# An antibody Fv against urease subunit gamma

A helix-borne tyrosine, paired with a proline, marks this site on urease subunit gamma from Blochmanniella pennsylvanica. Around it lie nonpolar helical surface, a loop and the edge of a strand.

Target sequence: MKLLPREKDKLLLFTAALLAEKRRNRGLKLNYPEAIALISAVILEGAREGKSVAELMDVGKNVLTRDDVMIGVPEMITNVQVEATFSDGTKLVTVHDPII

Starting Fv: VH: EVQLVQSGAEVKKPGSSVKVSCKASGYTFSLHGINWVRQAPGQGLEWMGEIIQFFSVRFYAQKFQGRVTITADKSTSTAYMELSSLRSEDTAVYYCARTEISWEYPWPIDYWGQGTTVTVSS VL: DIQMTQSPSSLSASVGDRVTITCRISENIYNNLAWYQQKPGKAPKLLIYAADKLEDGVPSRFSGSGSGTDFTLTISSLQPEDFATYYCQHVGGSRKTFGQGTKLEIK

A model of the two together, with the target as the first chain:
């Protein structure tokens, strides 16, 4: 199986997000890179599924709670822009305070 | 060896925009973050924002929200910072700088470009 | 926004002295702090990350300590090449704020 470089990067990101999800489900607190990976992956997948930018701004706020992450992680991610590919082009999804 | 090579010095008028480039080599460009940090003459370091292509995310300092745009082109391993509505206070050296990505610890800036002097004067 | 205050803002010391620079932050940032050295006309250089971890290639006379809101950079035996400005930085994703800097002059 041969993968383009960007296909490899996407598999690595989604693998990181799957690991983060398994860790959360086991009761482990997520660190900063795990939280970013999971938020980003959910938004990227939502764009591929046909959700709108407006829907994903709300979805992004509901990925993780403060109890899901290590202390201090919510304050490291106050405003994040995720670049996602939609059926009609590449757009930015801005998520304000994704971890409350 | 990691290298970050920036575009040359610029002189701009108030109200215009500037776009600084940062060409990366010696590592896998998409797997690390690129920060933009500026330093006005005789002043300290001021973080402006970051792009991390691996996560498909961008971050901006509150002060620059709405005026700064950070982009990257994977095919050329080049990051860009565009600052609009320039003022004399924006006269500074602008650095691009790489974030070391770690799964164990917070991500410091580990390599810096040479800096690009931007002068805003009438 | 996060406020980061370094103390002192400048100091002079002799070769061989022990030097301590502090960084205080307006909120708890745990160990999410780095220290940088900047020599005149040069880009900054990473010294310490995760509050107390020494970057590869940095002399062992440099050390970091602290957590939460109070952090310290120590140079155990000052060398002539340590003349520089030192910065602390919060290494958060959306808030990578720098301290105002500490200028160290060698007598």
């Amino acid at each position: 199986m041969k993968l383009l470089p960007r296909e490899k990067d996407k598999l690595l990101l989604f693998t990181a997000a799957l690991l983060a999800e398994k860790r959360r489900n086991r009761g482990l607190k997520l660190n900063y890179p795990e939280a970013i990976a999971l938020i980003s992956a959910v938004i990227l997948e939502g764009a591929r599924e046909g959700k709108s930018v407006a829907e994903l701004m709300d979805v992004g706020k509901n990925v993780l709670t403060r109890d899901d992450v290590m202390i201090g992680v919510p304050e490291m991610i106050t405003n994040v822009q995720v670049e996602a590919t939609f059926s009609d082009g590449t757009k930015l999804v801005t998520v304000h305070d994704p971890i409350i | 060896e990691v290298q970050l090579v920036q575009s040359g010095a610029e002189v701009k008028k108030p109200g215009s925009s500037v776009k600084v480039s940062c060409k990366a080599s010696g590592y896998t460009f998409s797997l690390h973050g690129i920060n933009w940090v500026r330093q006005a003459p005789g002043q300290g370091l001021e973080w402006m924002g970051e792009i991390i292509q691996f996560f498909s995310v961008r971050f901006y300092a509150q002060k620059f929200q709405g005026r700064v745009t950070i982009t990257a082109d994977k095919s050329t391993s080049t990051a860009y910072m565009e600052l609009s509505s320039l003022r004399s206070e924006d006269t500074a050296v602008y650095y691009c700088a790489r974030t070391e990505i770690s799964w164990e610890y917070p991500w410091p800036i580990d390599y810096w470009g040479q800096g690009t002097t931007v002068t805003v004067s009438s | 926004d996060i406020q980061m205050t370094q103390s002192p803002s400048s100091l002079s010391a002799s070769v061989g002295d022990r030097v301590t620079i502090t960084c205080r932050i307006s909120e708890n940032i745990y160990n999410n702090l780095a220290w940088y050295q900047q020599k005149p006309g040069k880009a900054p250089k990473l010294l310490i990350y995760a509050a107390d971890k020494l970057e590869d290639g940095v002399p062992s006379r440099f050390s970091g300590s602290g957590s939460g809101t109070d952090f310290t950079l120590t140079i155990s035996s000052l060398q002539p090449e340590d003349f520089a400005t030192y910065y602390c930085q919060h290494v958060g994703g959306s808030r990578k704020t720098f301290g105002q800097g500490t200028k160290l002059e060698i007598k």

All structures and binding effects here were model predictions, and experiments might show otherwise. Binder residues carry HC (heavy chain) or LC (light chain), while unprefixed residues belong to the target. Numbering runs sequentially along each chain, rather than by an antibody scheme. Each round was compared with the current lead, initially the starting Fv.

## CDR-H2 along the helices and strand

Round 1 tested HC F59→L in CDR-H2, where the phenylalanine rested against I36 and V80. The predicted binding call was a large loss. Leucine kept V80 but not I36, suggesting that it lacked the reach to span helix and strand.

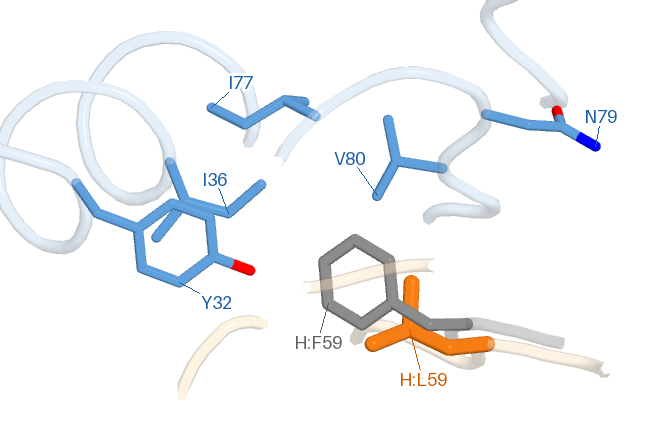
HC F59→L near I36 and V80, with the old side chain gray, the new one orange and target residues blue. Each close-up shows one of several predicted models, with close polar atoms joined by dashes; some don't hold up in repeat predictions, and the text doesn't count them.

Round 2 tried HC F54→D, replacing a CDR-H2 ring that covered L12 and L13. Predicted affinity fell far below the current lead's. Aspartate gave up both leucines and sat near the like-charged D9. HC K74 gained contact with D9, while HC S56 lost a hydrogen bond to the E83 backbone. Losing nonpolar cover probably hurt, perhaps compounded by repulsion.

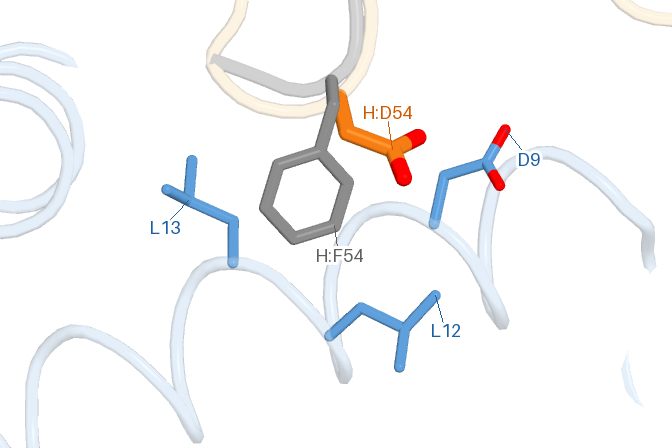
HC F54→D beside D9, L12 and L13.

Round 3 brought HC R58→T to CDR-H2, where arginine paired its backbone with Q81 and formed a salt bridge with E83. The substitution strongly disfavored modelled binding. The backbone pairing survived, but the salt bridge and an HC S56 hydrogen bond to the E83 backbone went. Threonine presumably lacked the length and charge to hold E83.

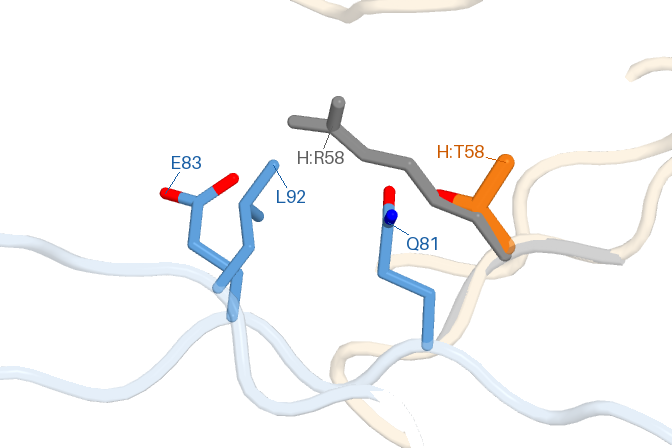
HC R58→T with Q81, E83 and L92.

## CDR-L3 at M76 and the CDR-H2 rings

Round 4 tested LC G92→K, at a CDR-L3 glycine that only grazed M76. The computed call was a large loss. No reliable binding arrangement emerged, so contacts offered no explanation, though the loop may have needed glycine's small size or flexibility.

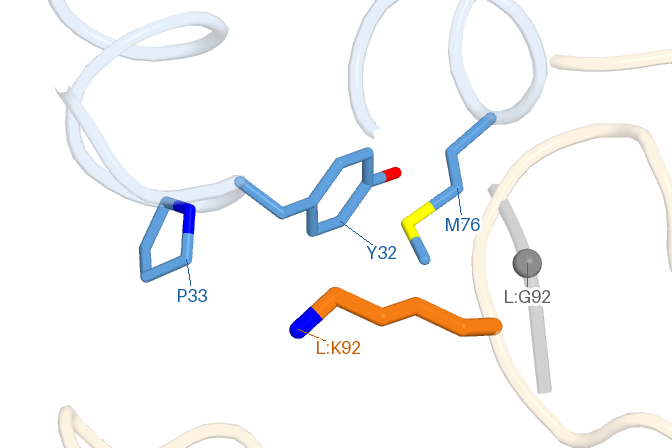
LC G92→K near Y32, P33 and M76.

Round 5 returned to the ring over L12 and L13 with HC F54→H. The variant was expected to bind far more weakly than the current lead. Its placement was uncertain, but histidine's smaller, more polar ring plausibly made a poor partner for leucines.

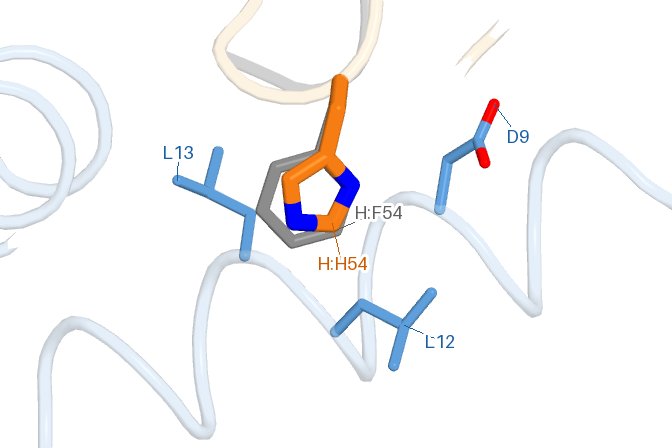
HC F54→H beside D9, L12 and L13.

Round 6 tried LC G93→S in CDR-L3, where glycine made a backbone-to-backbone hydrogen bond with M76. The substitution disfavored predicted binding. Serine lost that bond and merely brushed Y32 and M76. Even a small side chain may have disturbed the close backbone approach.

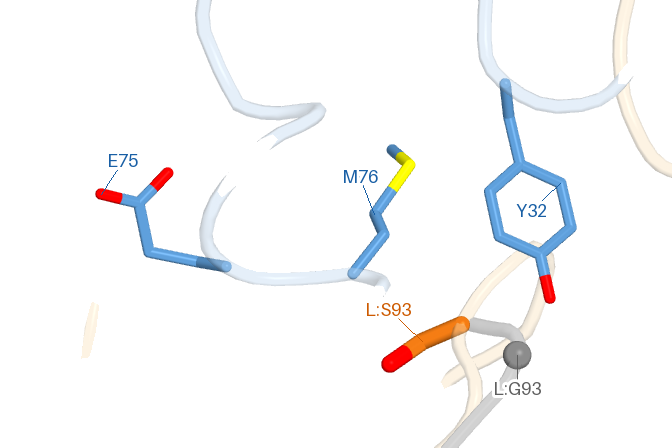
LC G93→S among Y32, E75 and M76.

Round 7 revisited the phenylalanine spanning I36 and V80 with HC F59→I. The modelled verdict was a large loss. Isoleucine made only glancing contact with Y32, N79 and V80. As with leucine, hydrophobicity alone apparently could not replace the ring's shape.

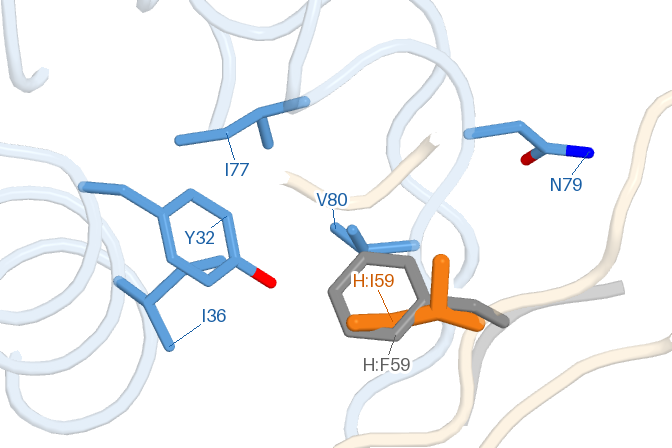
HC F59→I among Y32, I36, N79 and V80.

Round 8 tested LC G93→R at the glycine bonded to the M76 backbone. Computed affinity dropped far below the current lead's. The complex could not be modelled with confidence, although the result fitted a position with little room for a side chain.

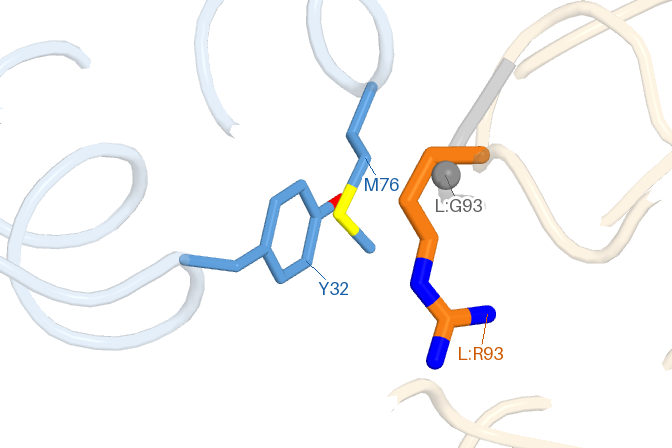
LC G93→R near Y32 and M76.

## The L12 flank and the surrounding contacts

Round 9 tried HC L31→F in CDR-H1, where leucine had no consistent target contact. The substitution favored predicted binding, and the variant became the current lead. Phenylalanine settled against L12, probably extending the nonpolar cover that HC F54 supplied.

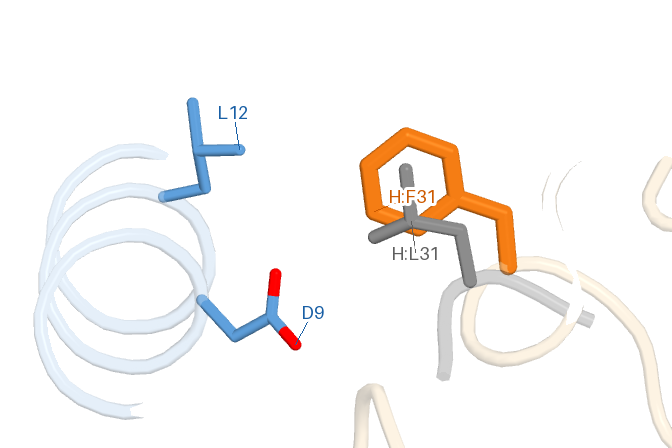
HC L31→F near D9 and L12.

Round 10 tested HC R58→N. In the current lead, this arginine lay against L92 as well as bonding with Q81 and E83. The computed call was a loss. Asparagine kept only the Q81 backbone pairing, and HC V57 lost I36. As with threonine, a short neutral side chain seemed unable to replace arginine.

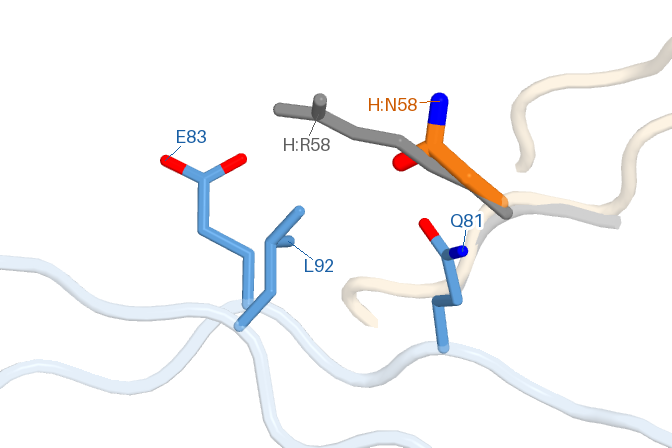
HC R58→N with Q81, E83 and L92.

Round 11 tried HC F54→L, again at the ring covering L12 and L13. Predicted affinity was far lower than the current lead's. Leucine touched D9 and L12 but missed L13. Together with aspartate and histidine, this suggested that the position needed both breadth and nonpolar character.

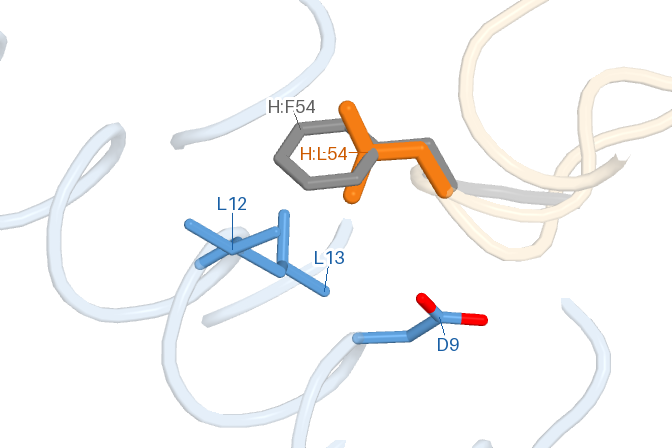
HC F54→L beside D9, L12 and L13.

Round 12 brought HC W107→I to CDR-H3, where tryptophan lay against Y32 and P33. The substitution worked against modelled binding. Isoleucine held no lasting target contact. Tyrosine and proline both pair well with aromatic faces, which likely explained the indole's advantage.

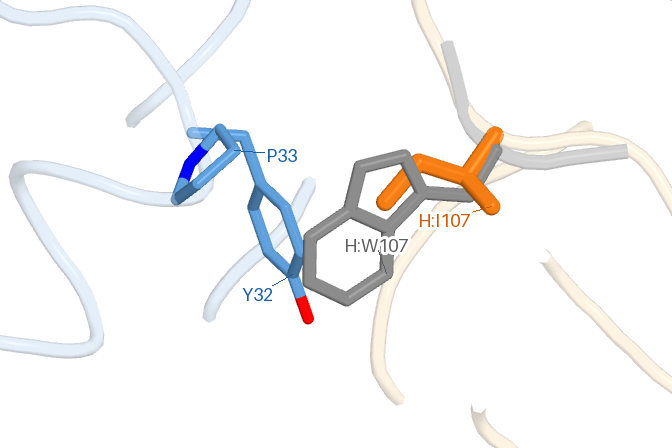
HC W107→I near Y32 and P33.

Round 13 tested HC F31→I, replacing the recently added ring against L12. The predicted call was a loss, so phenylalanine stayed. Like the original leucine, isoleucine made no consistent contact, apparently falling short of L12.

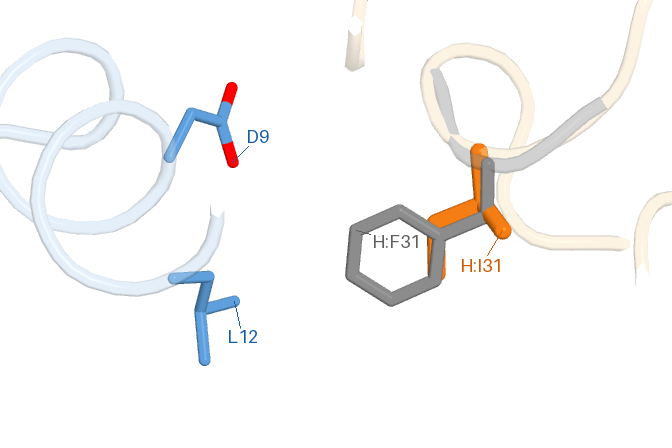
HC F31→I near D9 and L12.

Round 14 tried HC F55→W in CDR-H2. This phenylalanine nestled among L13, P33, I36 and A37, with its backbone hydrogen-bonded to S40. The variant was expected to bind far more weakly than the current lead. No dependable structure resulted, so crowding by the larger indole remained only a plausible cause.

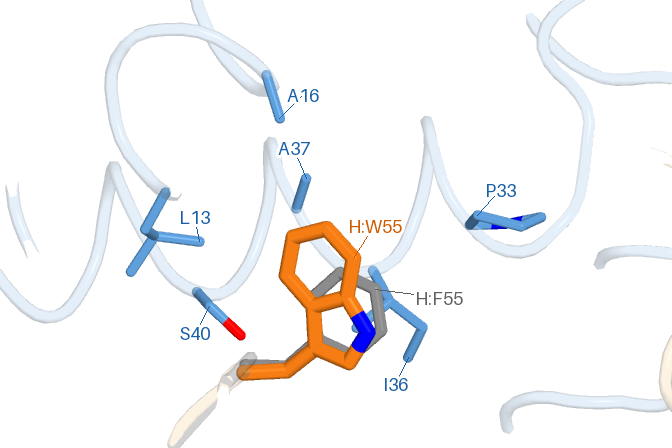
HC F55→W among L13, P33, I36, A37 and S40.

Round 15 tested LC G93→K, once more at the glycine paired with M76. The substitution strongly disfavored computed binding. Lysine lay against E75, but the M76 backbone bond was gone and HC V57 lost I36. Reaching an acidic neighbor apparently did not repay the loss of glycine's close fit.

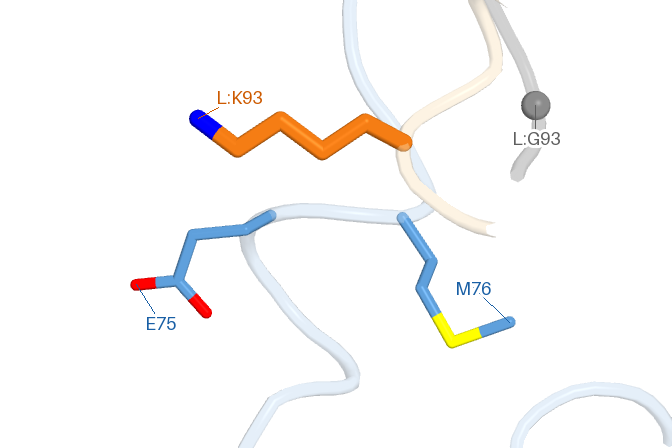
LC G93→K near E75 and M76, with the old binder laid onto the new pose.

## CDR-H3 and the approach to K10

Round 16 tried HC W103→R in CDR-H3, where tryptophan contacted P33 and E34 and its backbone hydrogen-bonded to N31. The predicted call was a gain, and this variant, still carrying HC F31, became the current lead. Arginine itself had no stable target contact. Instead, HC Y105 came against Y32 and P33, and LC Y30 hydrogen-bonded to the I71 backbone while losing G72. HC F31 left L12, and HC K74 lost a salt bridge with D9. The benefit may have come from a rearrangement that let HC Y105 engage, though these mixed changes did not settle the cause.

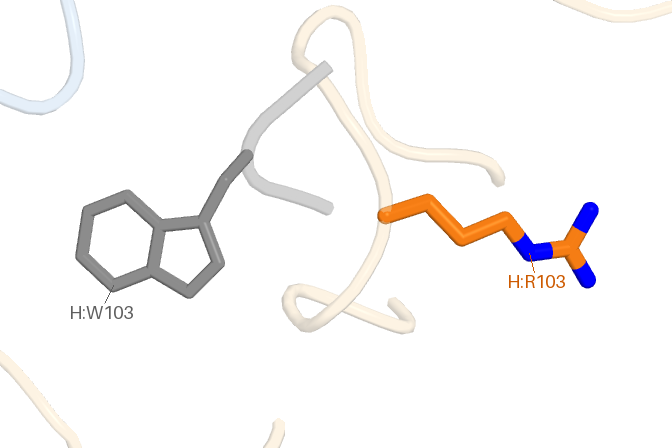
HC W103→R, with the old binder laid onto the new pose and no target residue close enough to draw.

Round 17 tested HC Q53→P in CDR-H2, where glutamine only skimmed K10. Modelled affinity fell far below the current lead's. The variant had no trustworthy placement. Proline restricts the backbone and removes an amide hydrogen, so it may have distorted the loop carrying HC F54 and HC F55.

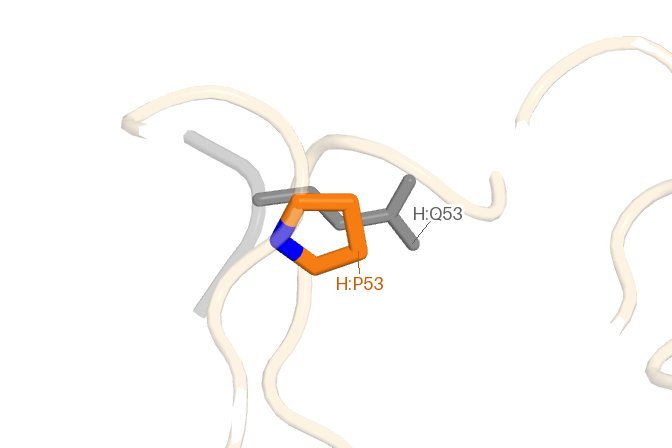
HC Q53→P laid onto the earlier design's pose, with no target residue close enough to draw.

## What the target wants

The best design came from round 16 and carried HC L31→F + HC W103→R. It was predicted to bind far better than the starting Fv, with a confidently modelled interface.

Final Fv: VH: EVQLVQSGAEVKKPGSSVKVSCKASGYTFSFHGINWVRQAPGQGLEWMGEIIQFFSVRFYAQKFQGRVTITADKSTSTAYMELSSLRSEDTAVYYCARTEISREYPWPIDYWGQGTTVTVSS VL: DIQMTQSPSSLSASVGDRVTITCRISENIYNNLAWYQQKPGKAPKLLIYAADKLEDGVPSRFSGSGSGTDFTLTISSLQPEDFATYYCQHVGGSRKTFGQGTKLEIK

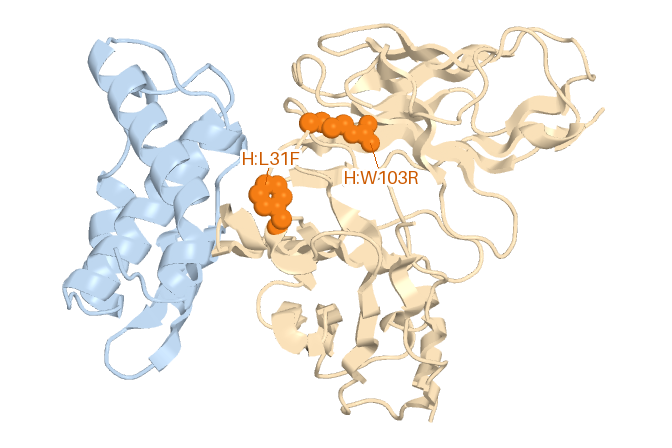
The whole final complex, with the target pale blue, the binder pale orange and side chains that differ from the start as orange spheres.

The predictions favored phenylalanines on the nonpolar surface: HC F54 over L12 and L13, HC F55 against L13, I36 and A37, and HC F59 on V80. At Y32 and P33 they favored aromatic faces, supplied by HC W107 and HC Y105. Phenylalanine also beat aliphatic residues at HC 31, although its L12 contact did not persist in the final model. Arginine was preferred to tryptophan at HC 103, apparently indirectly.

Along the strand, the models favored backbone pairing with Q81 and E83, plus the long, positive HC R58 reaching E83 and L92. In the light chain, LC S94 hydrogen-bonded to M76 and T78, LC R95 to E75, and LC Y30 to I71, though none of these binder residues was varied.

The predictions argued against smaller or polar replacements for HC F54, aliphatic ones for HC F59 or HC W107, and short neutral ones for HC R58. They also disfavored tryptophan at HC 55, proline at HC 53, and every tested replacement of the glycines at LC 92 and LC 93.